Scientist: The target is a nucleotide modification associated domain-containing protein, with this sequence: MKKINEDKMTFMQDILGIQTDMGVEMLRAACECVQLFDTKQLDYGSSNIALGGEMGIAVRLQDKVSRMRNLLLKELKGDANVNHESLEDTFKDAANYGMIGLILKRGLWK

The starting design is a 66-residue minibinder: NEKLEFLKQLLEILKQQFKQFKELYEQIKDDPKYEYIAKYMPFILFTLRIVIDMLEDDIEEEEKKQ

The predicted pose of the binder on its target:
């Protein structure tokens, strides 16, 4: 994954009118999510992700949230050698399902 | 209507997941030990809200077909 240039981040922050520190962190996370999505799109194409339309996205999100909750509960108990990078990717996948749901609702998913 | 019943069941599952995830977030959000996890949880809650709203719209549209 290509790291985001901080000068480019500042430019986007200014254009979008982002005024809060958390807004900047939200933008950074969103850019990372888009990068992960785009990489997976090149590898797998569109058809599998959108199977079942909006209902399919909701089912996939439900599955991801259930997995994330289970992993987080293991982390809280101190039981797991949870791979933090894999956990991070799982969160990004879940966030992208929300964006894919919006694209599907708008009729723009191909 | 099987589609409507499925949508309602899925909506209730997601609402419960939102509640449970929010409760977990509230437990750890101020603990520095779990910052690396807690920083992502608001994004998941936001995503859940988006999909919940999407399903509520879909249910309203499906009910109008009655």

Where does it sit on the target?

Colleague: Its two helices lie across a helical surface. There the target offers nonpolar residues such as Met55, Leu61, Val65, Leu72 and Phe91, along with polar ones such as Gln62, Arg69, Glu75 and Lys105. All the structures and outcomes we discuss are computed predictions, and none is an experimental measurement.

Scientist: With the starting design as the current lead, what do Y40L, T47S and E60K do together in helix 2?

Colleague: The mutant is about level by the score, so the lead stands. Binder Leu40 still touches target Glu88 and Phe91 but lacks the tyrosine's hydrogen bond to Glu88. Binder Ser47 gains hydrogen bonds to the target backbone at Ala94 and Ala95, while position 60 has no lasting contact either way.

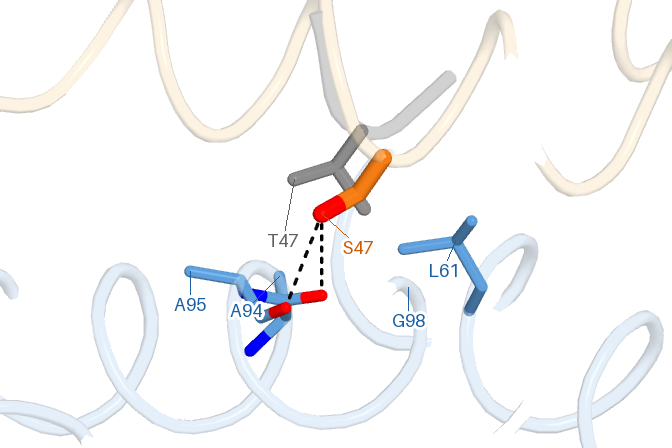
T47S beside target Leu61, Ala94, Ala95 and Gly98, with the old side chain gray, the new one orange and target residues blue. Only one of the repeated predictions is pictured each time, with dashes for its possible hydrogen bonds; the text follows the consensus of the predictions, so the two can differ.

Scientist: What about Q17S, in helix 1?

Colleague: The calculation disfavors it. Binder Gln17 hydrogen-bonds to the backbone of target Gln62 and rests against both Gln62 and Val65. Serine still offers Gln62 a hydrogen bond but loses the packing, probably because it is too short to span both residues.

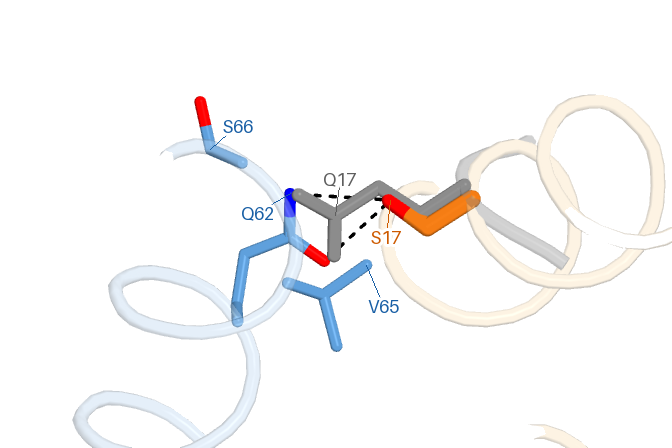
Q17S with target Gln62, Val65 and Ser66.

Scientist: And Y40L on its own?

Colleague: It roughly ties with the current lead and is not kept. Leucine preserves the packing against target Glu88 and Phe91, so the hydrogen bond from the tyrosine hydroxyl to Glu88 appears to add little here.

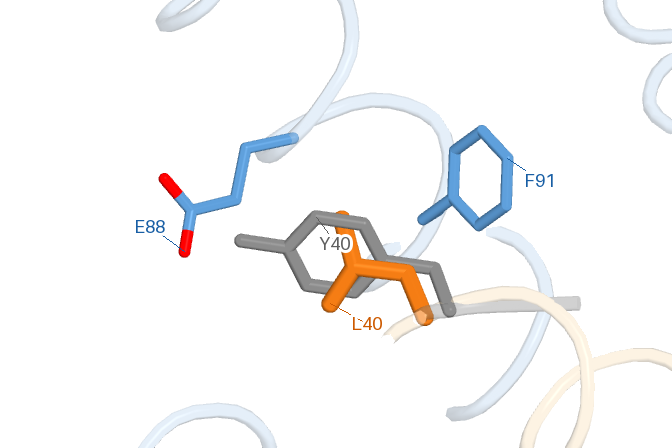
Y40L with target Glu88 and Phe91.

Scientist: How does Q17D fare?

Colleague: This mutant is inferior by the score. The aspartate stays against target Val65 and forms a salt bridge with Arg69, but gives up the glutamine's contacts with Gln62. The new charge pair apparently does not make up for them.

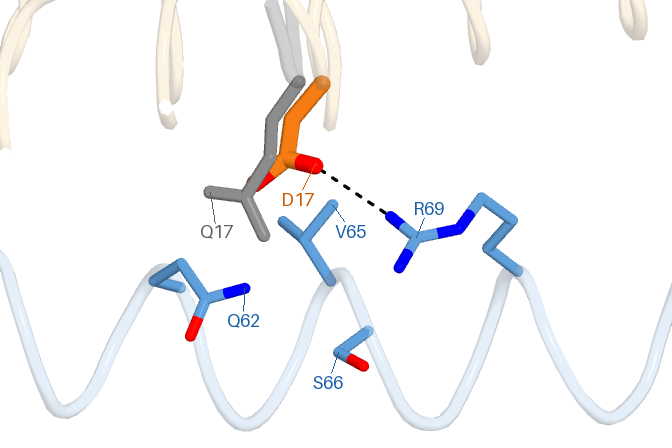
Q17D among target Gln62, Val65, Ser66 and Arg69.

Scientist: Suppose Y34F in the loop comes with L48R and M54L in helix 2.

Colleague: That is strongly disfavored by the calculation, and the binder can no longer be placed reliably. In the current lead, binder Tyr34 touches target Leu76, binder Met54 meets target Glu54 and Gly101, and binder Leu48 lies on target Leu61 and Val65. Burying a charged arginine against that nonpolar pair is a plausible cause, though the three replacements are not separated.

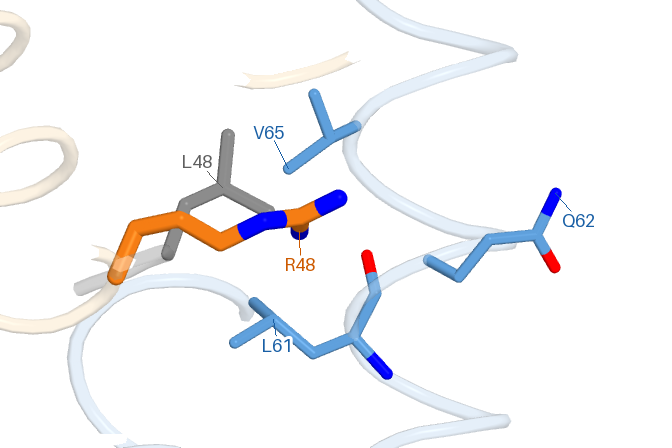
L48R with target Leu61, Gln62 and Val65.

Scientist: What of Q27L in helix 1, with I44V and T47S in helix 2?

Colleague: The mutant is superior by the score and becomes the current lead. Binder Val44 keeps the isoleucine's contacts with target Met68 and Phe91 and adds Ala94 and Ala95. Where binder Thr47 leaned on target Leu61 and Ala95, serine hydrogen-bonds to the backbone of Ala94, Ala95 and Gly98. Binder position 27, previously free of the target, now just grazes its Leu76.

Smaller side chains may let helix 2 settle closer to this stretch of alanine and glycine. No single replacement can take the credit, however, and T47S brings no net gain in its earlier combination.

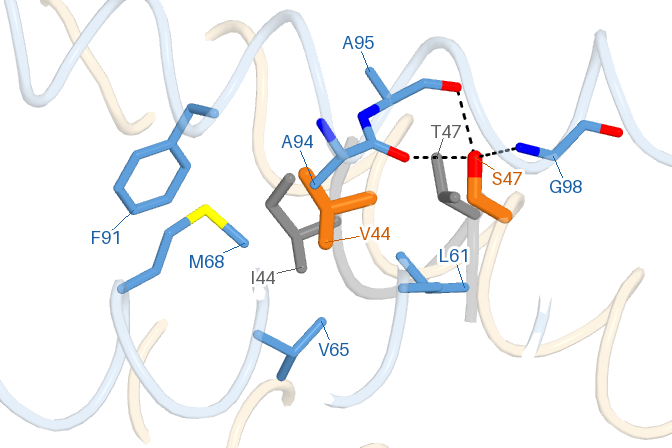
I44V and T47S with target Met68, Phe91, Ala94, Ala95 and Gly98.

Scientist: From that lead, what follows from L7Y, L14D and Q17N in helix 1?

Colleague: They are disfavored by the calculation. Binder Tyr7 meets target Met55 as the leucine does, but binder Asp14 only brushes target Ala58 and Gln62, and binder Asn17 holds target Val65 while losing Gln62. A looser hold on Gln62 may be the cost, though the blame cannot be assigned to one replacement.

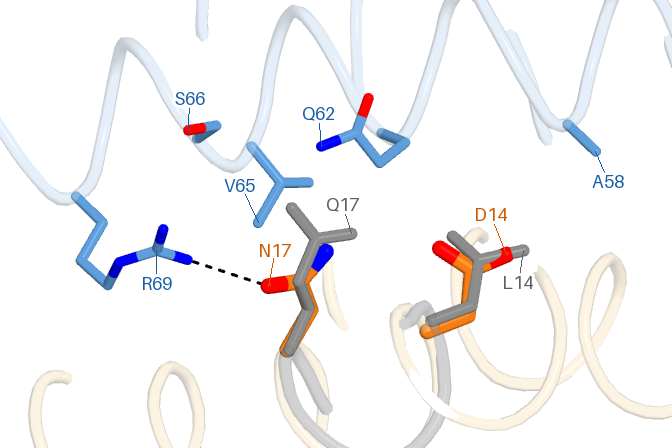
Q17N and L14D near target Ala58, Gln62 and Val65.

Scientist: And I28R, toward the end of helix 1?

Colleague: By the score it is inferior. The isoleucine has only light contact with target Leu72 and Leu76, and the arginine just skims Leu76. Several contacts shift elsewhere, including binder Tyr34 leaving target Leu72. A charge may suit these leucines poorly, but such faint contacts do not settle the cause.

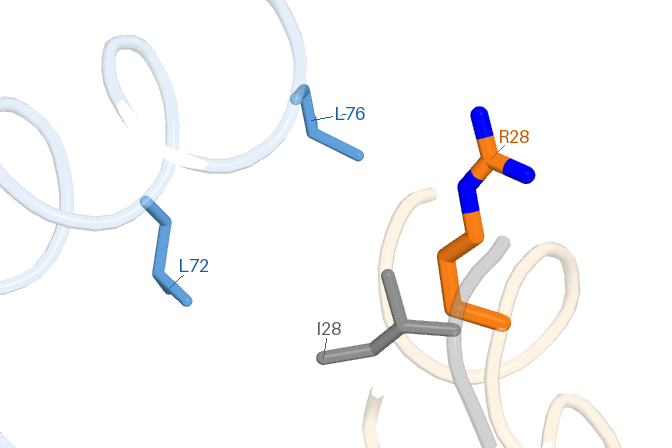
I28R beside target Leu72 and Leu76.

Scientist: What happens with Q20E in helix 1, plus I37V and L55V in helix 2?

Colleague: The calculation finds little difference, and the lead is unchanged. Binder Glu20 turns a packing contact with target Arg69 into a salt bridge. Binder Val37 retains target Leu87 and Phe91 but loses Leu72 and Glu88, and binder Val55 scarcely reaches target Ala58. The charge pair might offset the thinner packing, or each change may matter little.

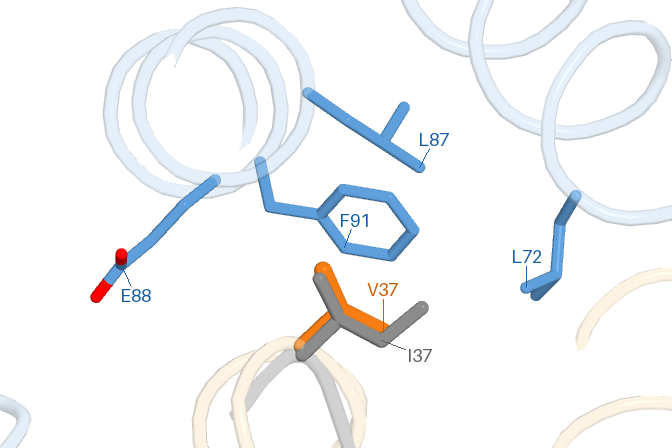
I37V with target Leu72, Leu87, Glu88 and Phe91.

Scientist: How about D58N, farther along helix 2?

Colleague: It is about even by the score and is set aside. Binder Asp58 sits near the like charge of target Glu54, and asparagine makes a hydrogen bond there instead. That looks like better chemistry, so the contacts do not explain the lack of gain.

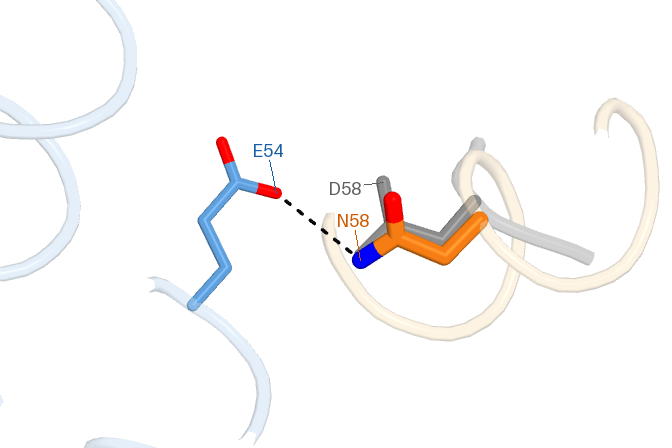
D58N next to target Glu54.

Scientist: What does Q17E do?

Colleague: It is far inferior by the score. Glutamate lies against target Val65 and Ser66 and pairs with Arg69, but the contacts with Gln62 disappear. Although it is nearly the size of glutamine, its charged carboxylate cannot donate a hydrogen bond to a backbone carbonyl. That probably contributes, as may the departure of binder Leu10 from target Gln62.

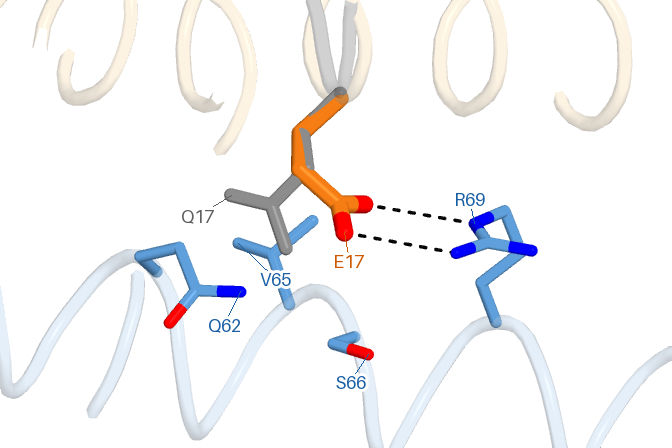
Q17E among target Gln62, Val65, Ser66 and Arg69.

Scientist: And Q17T and Q20W in helix 1, with F43Y in helix 2?

Colleague: The calculation disfavors the combination. Binder Trp20 extends beyond target Arg69 to Leu72 and Leu73, and binder Tyr43 keeps the phenylalanine's packing while adding a hydrogen bond to the backbone of target Met26. Binder Thr17, however, touches only target Val65. Losing Gln62 again is a reasonable suspect, though the bulkier residues could also carry a cost.

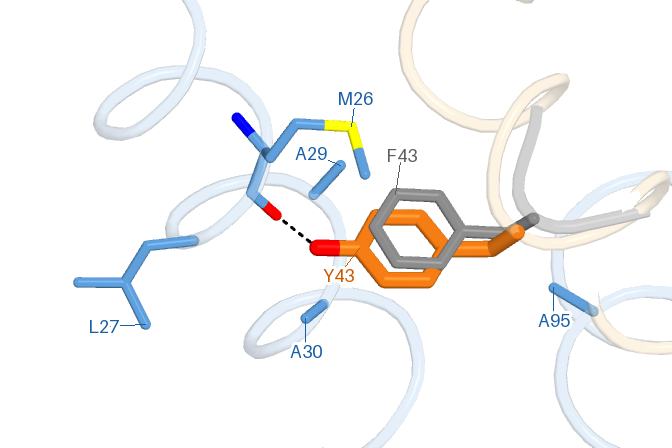
F43Y with target Met26, Ala29, Ala30 and Ala95.

Scientist: What about L14G, within helix 1?

Colleague: The mutant is comparable by the score, so the lead stays. Glycine gives up most of the leucine's contact with target Gln62, while the backbone of binder Leu10 picks up a hydrogen bond to that residue. The side chain at binder position 14 seems dispensable here, although glycine generally makes helices less stable.

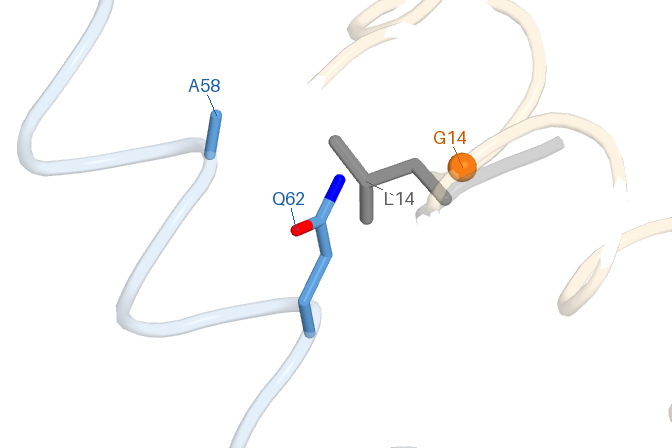
L14G near target Ala58 and Gln62.

Scientist: How does F43L compare?

Colleague: It is favored by the calculation and is carried forward in the current lead. Leucine keeps the phenylalanine's contacts with target Met26, Ala29 and Ala30 and drops the one with Ala95. A smaller nonpolar side chain may fit this patch more comfortably, but no added contact accounts for the gain.

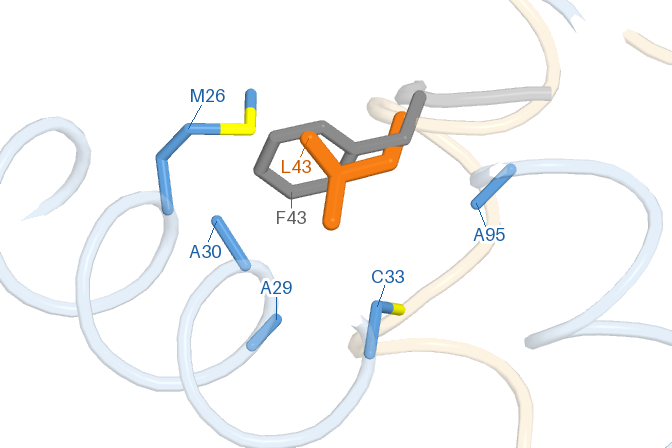
F43L with target Met26, Ala29, Ala30 and Ala95.

Scientist: And Y36K, near the start of helix 2?

Colleague: This mutant is superior by the score and takes over as the current lead. Binder Tyr36 rests on target His84 and hydrogen-bonds to it, whereas lysine forms a salt bridge with target Glu85. In the binder's loop, Lys33 also gains a salt bridge with target Glu75 and a backbone hydrogen bond to His84. The benefit plausibly comes from matching two acidic residues with lysines while the loop takes over the histidine contact.

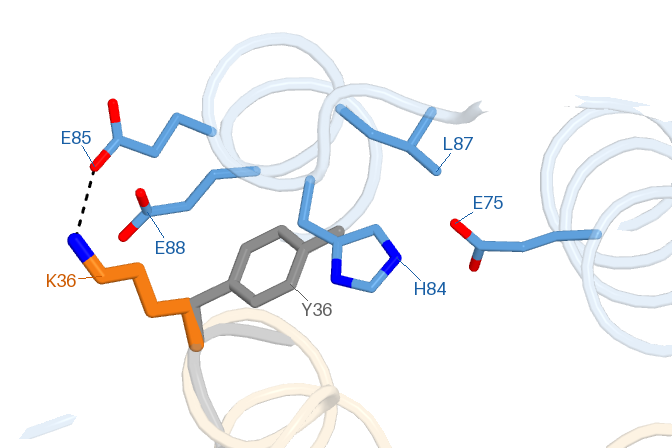
Y36K among target Glu75, His84, Glu85 and Glu88.

Scientist: What comes of D57E in helix 2?

Colleague: The score hardly moves, and the replacement is not adopted. Aspartate only just reaches target Lys105, while the longer glutamate makes a salt bridge with it. Charge pairs exposed to water often contribute little, which may be the case here.

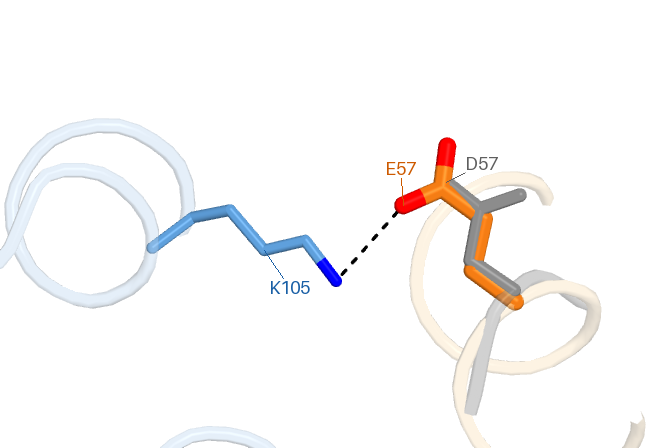
D57E beside target Lys105.

Scientist: And L48I, in the same helix?

Colleague: The calculation has no clear preference, so binder Leu48 remains. Both isomers lie against target Leu61 and Val65, which suggests that this nonpolar patch accepts either branching pattern.

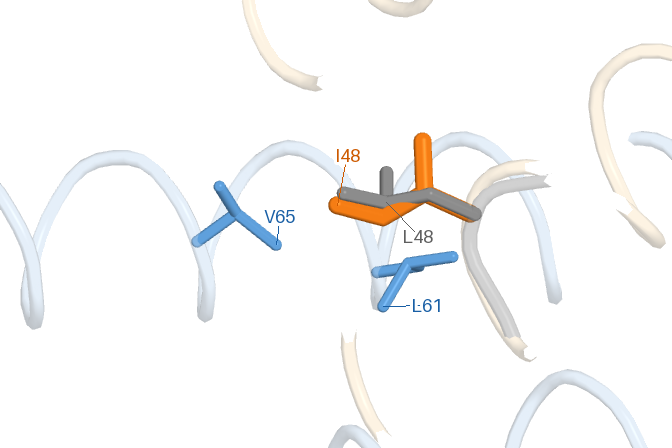
L48I with target Leu61 and Val65.

Scientist: What does Q17D do on the current lead?

Colleague: Here it is about level by the score, and binder Gln17 stays. This time the aspartate hydrogen-bonds to target Gln62 as well as touching Val65, and binder Gln20 gains a hydrogen bond to target Arg69. On the starting design, the same replacement loses Gln62 and is disfavored. Keeping both target partners may be what makes it tolerable now.

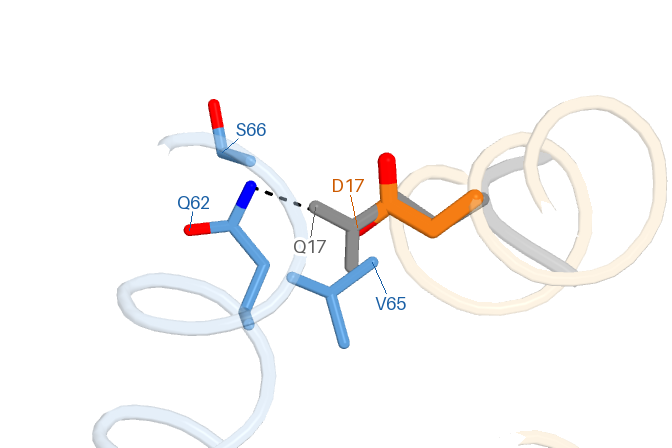
Q17D with target Gln62, Val65 and Ser66.

Scientist: Which design comes out best overall?

Colleague: The one carrying Q27L, Y36K, F43L, I44V and T47S. It is far superior to the starting design by the score, and its interface is predicted with confidence. Its sequence is: NEKLEFLKQLLEILKQQFKQFKELYELIKDDPKYEKIAKYMPLVLFSLRIVIDMLEDDIEEEEKKQ

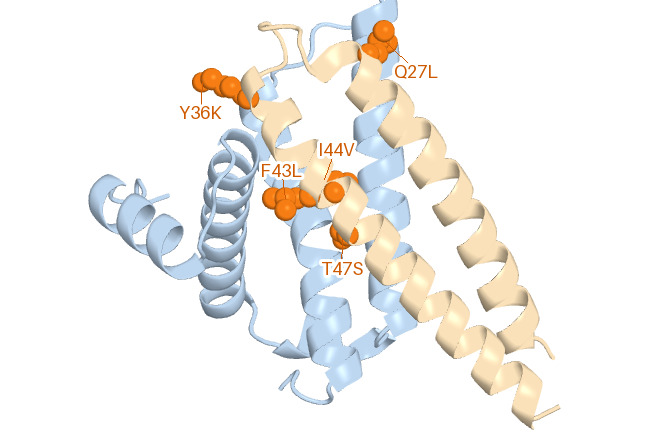
The final complex, with the target pale blue, the binder pale orange and side chains that differ from the start as orange spheres.

Scientist: So what does this target want from a binder?

Colleague: The predictions favor a nonpolar core with a few well-placed polar groups. On helix 1, binder Phe6, Leu10, Phe21 and Leu24 cover a strip running from target Met55 to Leu72. Binder position 17 does best when it both hydrogen-bonds to target Gln62 and touches Val65, as glutamine does.

On helix 2, the predictions favor modest side chains: leucine at 43 against target Met26, Ala29 and Ala30, and valine at 44 with serine at 47 around target Ala94 and Ala95, although that pair's gain is seen only alongside Q27L. Binder position 48 takes leucine or isoleucine against target Leu61 and Val65. Near the loop, lysine at binder position 36 is favored, facing target Glu85.

The calculation argues against trading target Gln62 for a salt bridge with Arg69, and against arginine beside nonpolar patches, at binder position 28 and probably 48. Extra polar contacts from binder positions 57 and 58 bring no clear predicted gain.